Reading a Nanobody Interface, Swap by Swap

The target is a helix-turn-helix DNA binding domain protein: MTSLPTHITTEQRRTALRALGLPPALVQTVTVHQGDGVTAALYVLDREGRRIQHGDRTLTADVSIPAAEEVNTS

The starting binder is a nanobody: EVQLVESGGRLVRTGGSLRLSCAASGYSDSVTLMGWFRQAPGKEREVVAAIYWNFGGTWYADSVKGRFTISRDNAKNTVYLQMNSLKPEDTAVYYCARSDIGPDDENLDEAKKYWGQGTQVTVSS

Structure prediction before any mutation:
Amino acid sequence: MTSLPTHITTEQRRTALRALGLPPALVQTVTVHQGDGVTAALYVLDREGRRIQHGDRTLTADVSIPAAEEVNTS
Amino acid sequence: EVQLVESGGRLVRTGGSLRLSCAASGYSDSVTLMGWFRQAPGKEREVVAAIYWNFGGTWYADSVKGRFTISRDNAKNTVYLQMNSLKPEDTAVYYCARSDIGPDDENLDEAKKYWGQGTQVTVSS
């Protein structure tokens, strides 16, 4: 029986992100919508693979990963 | 090996439309971010639009919002940039770029990065 945690470790957060298919280094934020899927803000990268700063903001793209639909099996 | 091939750049009049294509070979299990950059004569290279291939999420520079649309075609392994309402300040060499980030990569330095040769877009007044 698991009690409610008082802290979340870095590895717990990274493991959760990987379980969603999200490389942790790309993720600024993630939100799980239990009935509808996942949304996230993922960093936009320059050609050298670095985060892009625009003023005091780091640029992100919003992604929406819908809950899986049933897949036809044959 | 990933190679990126841009096409579609040409001369168009102000107010015109143009579609750029970036064909990529080779996909992996990684998260793939693709984008378009541009560089006008005498200016620094700037990011124009980006798309996360796996998720469809997009980003646009303020200067092109509402005029440009980035999209993907999974069957052709191709990313497009539809450019509408073109202005002379859109004149630049446009480059396709790709970053592949593995789910186990510890940091962004481990990402594999690719870019194309560029395609010239010229918008006449």
């Amino acid at each position: 029986m698991t009690s409610l945690p008082t802290h979340i470790t870095t590895e717990q957060r990274r493991t959760a992100l990987r379980a969603l298919g999200l490389p942790p280094a790309l993720v600024q934020t993630v939100t799980v919508h239990q009935g509808d899927g996942v949304t996230a803000a993922l960093y936009v990268l320059d050609r050298e693979g670095r985060r892009i700063q625009h003023g005091d903001r780091t640029l992100t793209a919003d992604v929406s990963i819908p809950a899986a639909e049933e897949v036809n099996t044959s | 090996e990933v190679q990126l091939v841009e096409s579609g750049g040409r001369l168009v009049r102000t107010g015109g439309s143009l579609r750029l294509s970036c064909a990529a070979s080779g996909y992996s299990d990684s998260v793939t971010l693709m984008g378009w950059f541009r560089q006008a004569p005498g200016k620094e290279r700037e990011v124009v639009a980006a798309i996360y291939w796996n998720f469809g999420g997009t980003w646009y520079a303020d200067s092109v919002k509402g005029r440009f649309t980035i999209s993907r075609d999974n069957a052709k392994n191709t990313v497009y940039l539809q450019m509408n309402s073109l202005k002379p300040e859109d004149t630049a060499v446009y480059y396709c770029a790709r970053s592949d980030i593995g789910p186990d990569d510890e940091n962004l330095d481990e990402a594999k990065k690719y870019w194309g040769q560029g395609t010239q877009v010229t918008v006449s007044s």

Residues are numbered sequentially along each chain, not by an antibody scheme. The target site is a hydrophobic surface that includes Leu22, Pro23, Leu26, Leu42, Val44, Leu45 and Val63, bordered by charged residues such as Arg14, Arg18 and Arg47. The nanobody meets it with all three CDR loops and part of its framework. Every structure and binding outcome here is a computational prediction rather than a measurement. Each mutant is built on the current lead, initially the starting binder, and compared with it.

True or false: Y52I strengthens binding to the target. False; predicted binding gets weaker. In CDR2, Tyr52 lies against target Leu26, Leu42, Ala61 and Val63 and hydrogen-bonds to the backbone of Tyr43. Isoleucine has neither ring nor hydroxyl, a plausible cause, though the mutant cannot be placed reliably.

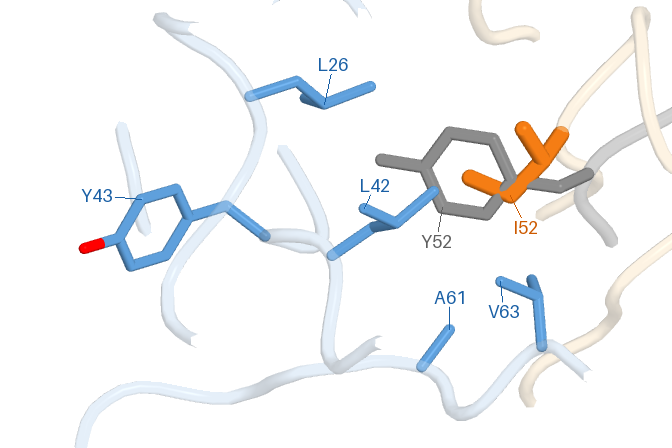
Y52I, with the old side chain gray, the new one orange, and target Leu26, Leu42, Tyr43 and Val63 blue. Dashes in these pictures mark polar contacts in a single prediction; the description keeps to bonds found in a majority of the models.

Is binding worse or better with Y52W and T58V? Worse, by prediction. Tryptophan is aromatic but bulkier than Tyr52 and lacks its hydroxyl, while CDR2's Thr58 only grazes target Ala61 and Asp62. The new pose is uncertain, and neither swap can be blamed alone.

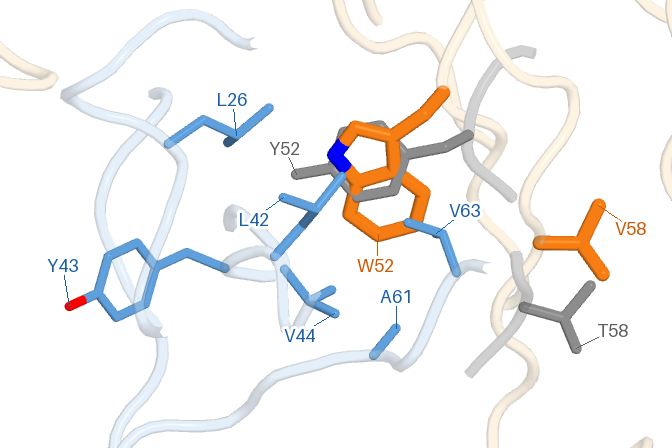
Y52W and T58V near target Leu26, Tyr43 and Ala61.

Do Y52D and P103Y render the binder less effective? Yes, far less effective in the model. No dependable pose emerges, but aspartate would bring a charge into Tyr52's hydrophobic surroundings, which is usually costly. The CDR3 swap's share is unknown.

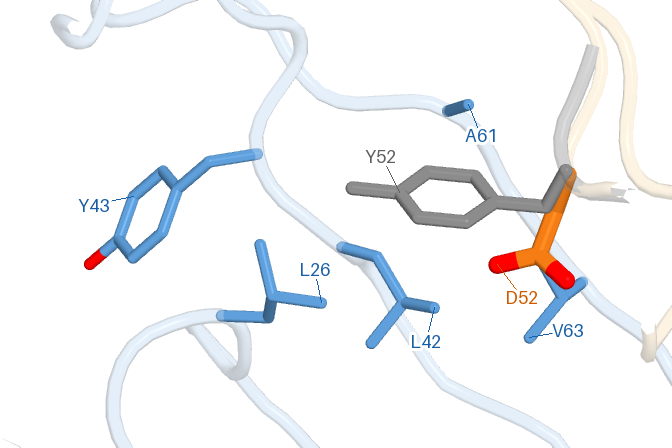
Y52D, overlaid on the lead's pose, near target Leu42 and Val63.

True or false: P103V strengthens binding. True, predicted binding improves. In CDR3, Pro103 only brushes target Arg18, Pro23 and Pro24. Valine settles against Arg18, Gly21 and Pro23, and its backbone hydrogen-bonds to Arg18, perhaps because removing the proline ring lets the loop adjust. This mutant becomes the current lead.

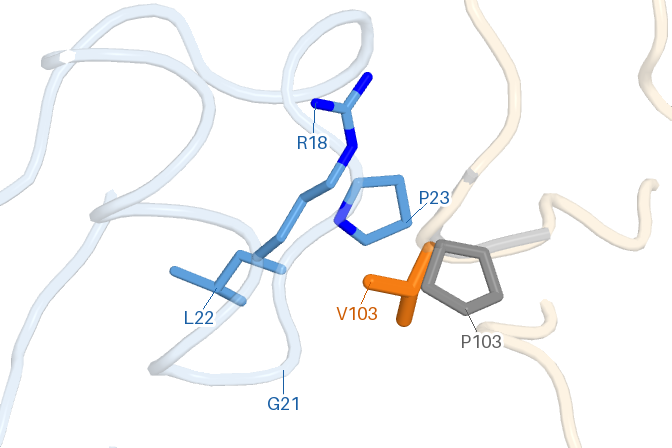
P103V beside target Arg18, Gly21 and Pro23.

Is binding worse or better with Y52N? Far worse, as computed. The short, polar asparagine scarcely reaches target Leu42 and Val63, and the bond to Tyr43 is gone, suggesting that the site needs tyrosine's reach. Elsewhere, binder Asp105 gains a backbone hydrogen bond to target Arg14, while binder Glu106 loses a salt bridge to target Arg18.

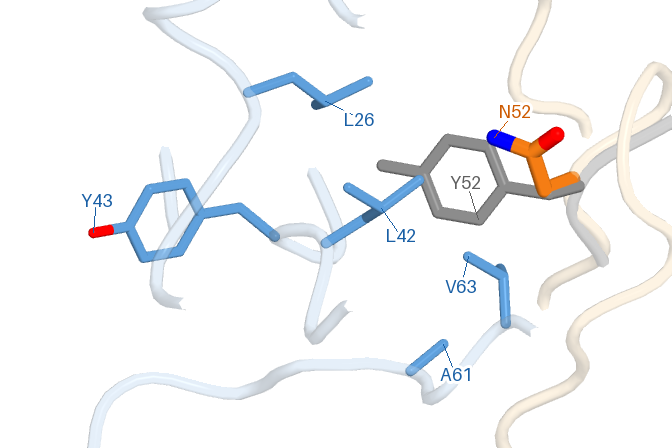
Y52N amid target Leu42, Tyr43 and Val63.

Do W59Y and S99F make the binder less effective? No, it is predicted to be more effective. In CDR2, Tyr59 keeps tryptophan's contacts with target Val44 and Leu59. In CDR3, Phe99 rests on target Leu45 and Gly49, which serine hardly reaches, although binder Leu33 lets go of target Val44, and binder Ile101 and Leu108 of target Leu45. The new ring may cover that surface better, but the swaps are not tested separately. Both enter the current lead.

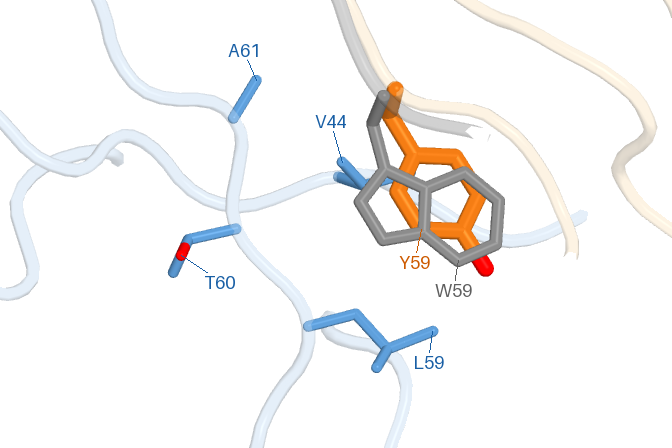
W59Y beside target Val44 and Leu59.

True or false: G57L with Y59S strengthens binding. False; modelled binding gets far weaker, with no trustworthy pose. Serine removes the ring that covers target Val44 and Leu59, and leucine adds bulk where CDR2's Gly57 skims the target strand from Ala61 to Val63. Either could hurt.

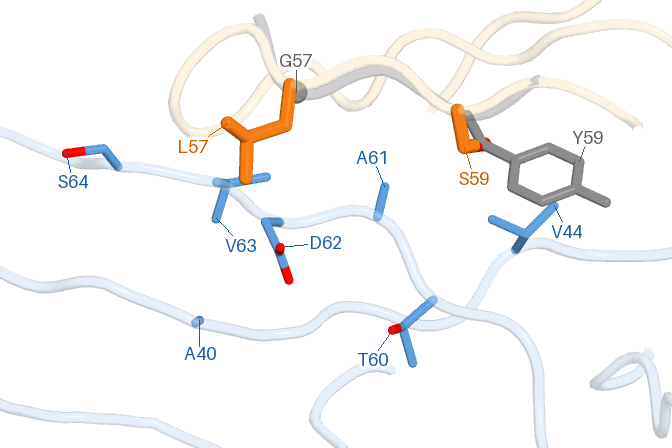
G57L and Y59S, overlaid on the lead's pose, near target Val44, Ala61 and Val63.

Is binding worse or better with D105R? Worse, the model predicts. CDR3's Asp105 sits loosely by target Arg14, Arg18 and Pro24; arginine only grazes Pro24, and binder Val103 loses its backbone bond to target Arg18. Repulsion from the target's arginines is a reasonable inference.

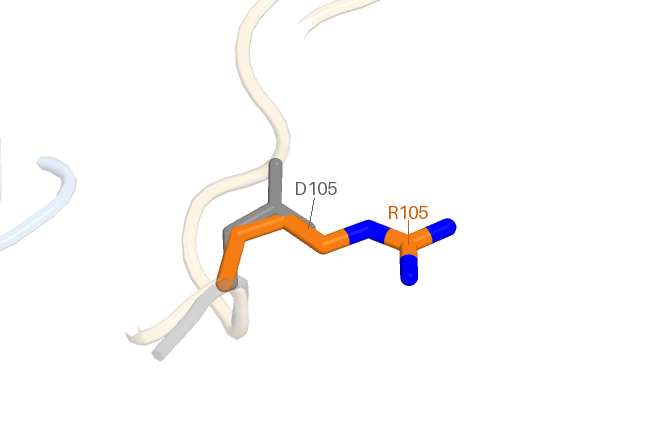
D105R, with no target residue near enough to draw.

Do G57S and K113R render the binder less effective? Yes, predicted binding falls. Ser57 hydrogen-bonds to the backbone of target Asp62 and touches Val63, while CDR3's Arg113 bonds to the backbone of target Glu48 but drops lysine's contact with Gly49. Meanwhile binder Tyr52 loses target Val63, and binder Phe55 loses target Leu22. The new bonds apparently do not repay the lost packing.

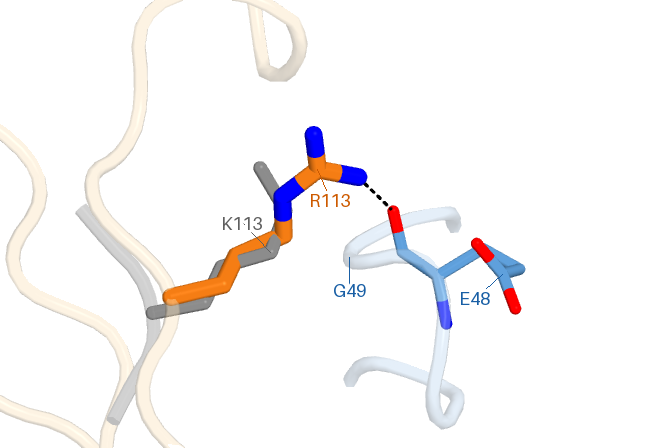
K113R beside target Glu48 and Gly49.

True or false: Y52P with D109Y strengthens binding. False; computed binding gets much weaker. Proline removes Tyr52's aromatic ring and constrains the backbone, while replacing CDR3's Asp109 forfeits a salt bridge to target Arg50. The pose is unresolved, and either loss could matter.

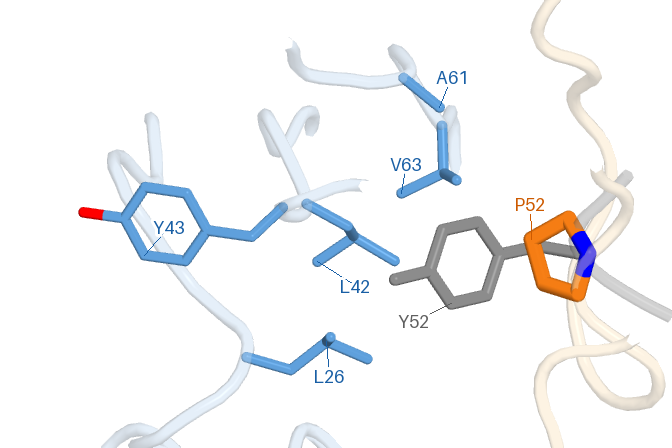
Y52P near target Leu26, Leu42 and Tyr43.

Is binding worse or better with L108N? It is predicted to be worse. CDR3's Leu108 lies on target Ala25 and Leu26. Asparagine trades Leu26 for Leu45 and hydrogen-bonds to target Arg51 and the Ala25 backbone. Binder Ile101 and Asp109 gain contacts too, but binder Phe37 loses target Arg47, and binder Val103 loses its bond to target Arg18 and its contact with Gly21. The losses seem to outweigh the gains.

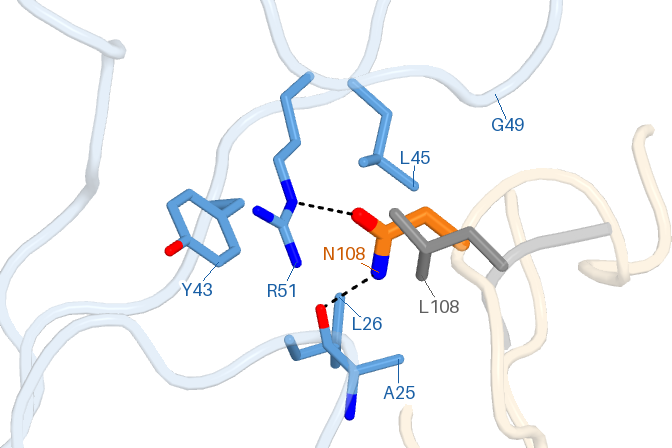
L108N among target Ala25, Leu26, Leu45 and Arg51.

Do F55P and D104F make the binder less effective? No; it is about equally effective in the model. In CDR2, Pro55 keeps target Val63 and Ile65 and adds Ser64, but gives up Leu22 and Leu42. In CDR3, Phe104 leans on target Arg18, which aspartate only brushes. The effects may cancel, and neither swap is kept.

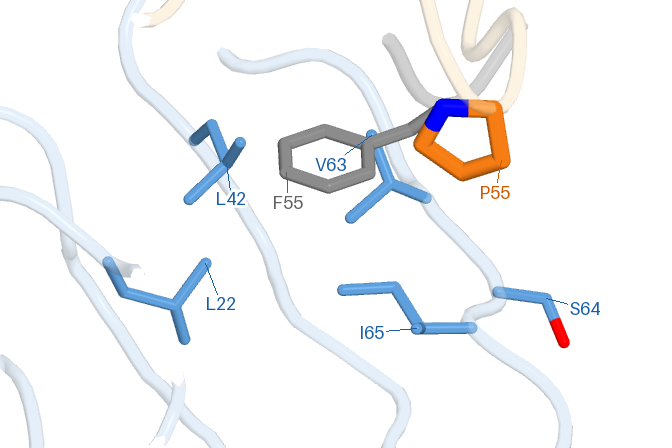
F55P near target Leu22, Leu42, Val63 and Ile65.

True or false: F99R strengthens binding. False; predicted binding weakens. Arginine reaches target Arg47 and hydrogen-bonds to the backbone there and at Asp46, but abandons phenylalanine's packing against Leu45 and Gly49. Hydrophobic cover appears to be worth more here.

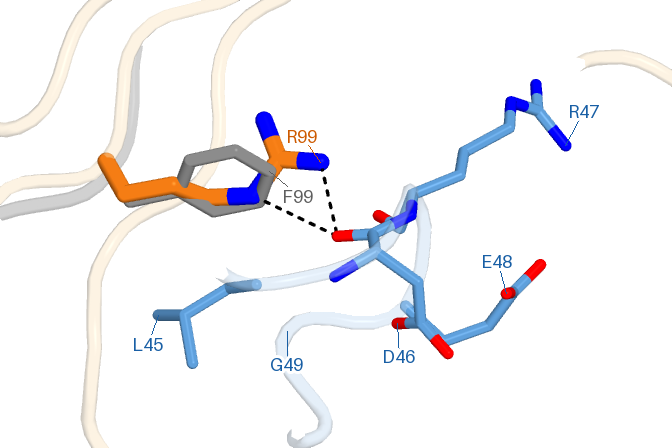
F99R beside target Leu45, Asp46, Arg47 and Gly49.

Is binding worse or better with E106D? Neither; the prediction is essentially unchanged. The shorter CDR3 acid loses the salt bridge to target Arg14 but keeps its backbone bond to that residue and its bridge to Arg18. Preserving the charge seems sufficient. The current lead retains Glu106.

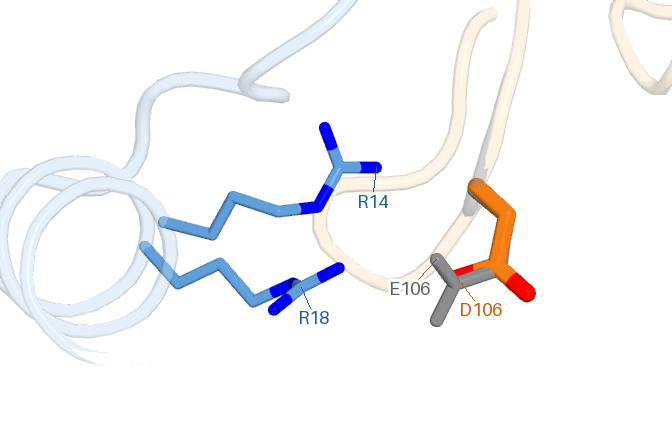
E106D with target Arg14 and Arg18.

Do E106D and L108F together render the binder less effective? Yes, far less, by prediction. Asp106 bridges target Arg14 and Arg18 but loses the backbone bond. Phe108 keeps target Ala25 and Leu26 and spreads onto Leu45, Gly49, Arg50 and Arg51. Since E106D alone is neutral, suspicion falls on L108F or the pairing. Crowding is possible, but the contacts do not explain so large a drop.

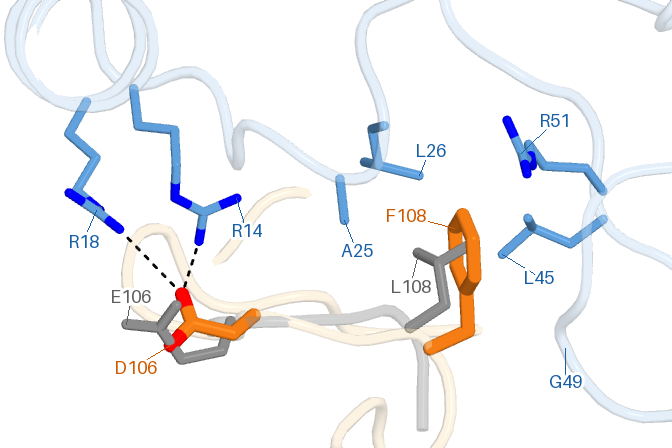
L108F and E106D near target Arg14, Arg18, Leu26 and Leu45.

True or false: G57R with D104E strengthens binding. False; modelled binding is far weaker. Arg57 presses on target Asp62 and Val63 and bonds to the Asp62 backbone, and binder Glu104 gains a salt bridge to target Arg18. Yet binder Tyr52 and Phe55 again lose target Val63 and Leu22, respectively. A side chain at position 57 may displace its aromatic neighbors.

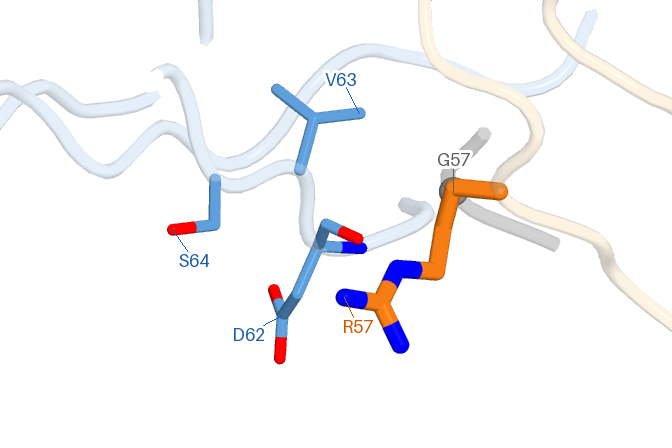
G57R against target Asp62, Val63 and Ser64.

Is binding worse or better with Y52N and T58N? Far worse, as computed. Asn52 again loses tyrosine's hold, and Asn58, like threonine, makes only glancing contact. Binder Val31 also parts from target Leu26, and binder Phe55 from target Leu42. Given its earlier result alone, Y52N probably suffices to explain this.

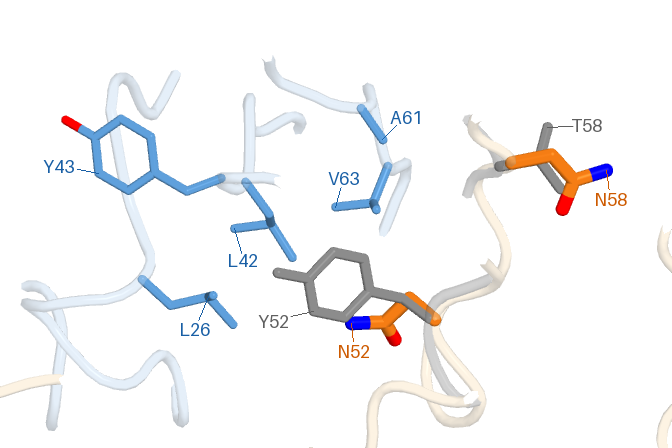
Y52N and T58N near target Leu26, Leu42 and Ala61.

Do F55Y and Y59W make the binder less effective? No, predicted binding improves. Tyr55 retains phenylalanine's contacts with target Leu22, Leu42, Val63 and Ile65, and the restored Trp59 still covers target Val44 and Leu59, while binder Val47 loses target Ile52. These contacts do not account for the gain, and neither swap earns sole credit. Both join the current lead.

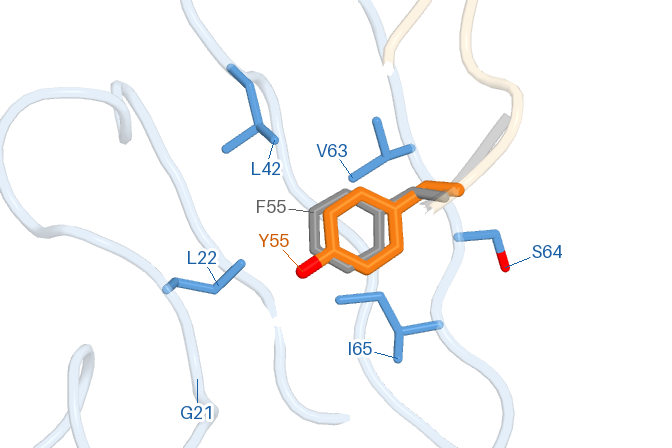
F55Y among target Leu22, Leu42, Val63 and Ile65.

True or false: E106D with N107S strengthens binding. False; predicted binding is essentially unchanged. Asp106 keeps the bonds to target Arg14 and adds a salt bridge to Arg18, while CDR3's Ser107, like asparagine, merely skirts target Ala25. Neither swap is carried forward.

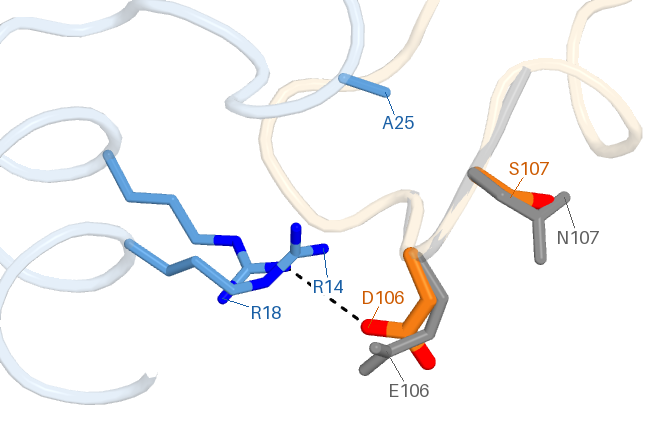
E106D and N107S near target Arg14, Arg18 and Ala25.

The best design carries F55Y, S99F and P103V and is predicted to bind far better than the start: EVQLVESGGRLVRTGGSLRLSCAASGYSDSVTLMGWFRQAPGKEREVVAAIYWNYGGTWYADSVKGRFTISRDNAKNTVYLQMNSLKPEDTAVYYCARFDIGVDDENLDEAKKYWGQGTQVTVSS

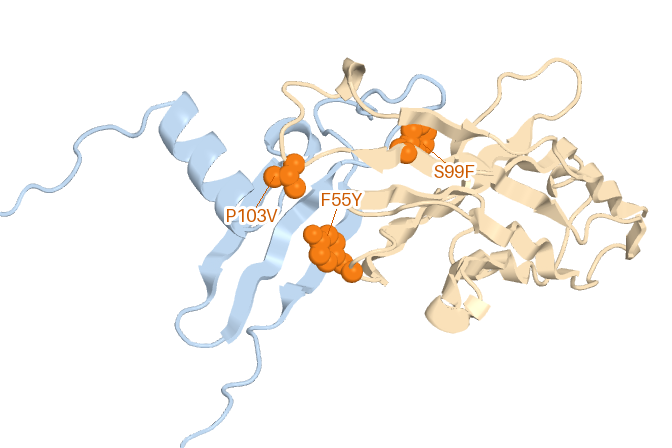
The final complex, target pale blue and binder pale orange, with side chains that differ from the start as orange spheres.

What, then, does this target want? The predictions favor an aromatic CDR2 over its hydrophobic strands. Tyr52 comes first, combining packing with a bond to the target's backbone, and every mutant replacing it fares worse. Tyr55 with Trp59 is the best pairing tried, and Gly57 is best left alone, although it is only ever changed alongside another residue.

In CDR3, the predictions favor Phe99 on target Leu45, Val103 against target Arg18 and Pro23, and Leu108 on target Ala25 and Leu26. They also favor acids near target Arg14 and Arg18, with either aspartate or glutamate serving at binder position 106. Binder Val31, Leu33, Ile101 and the framework's Phe37 and Trp115 add packing but go untested. Avoid arginine at binder positions 99 and 105, be wary of polar or bulkier residues at 108, and do not trade hydrophobic packing for extra hydrogen bonds.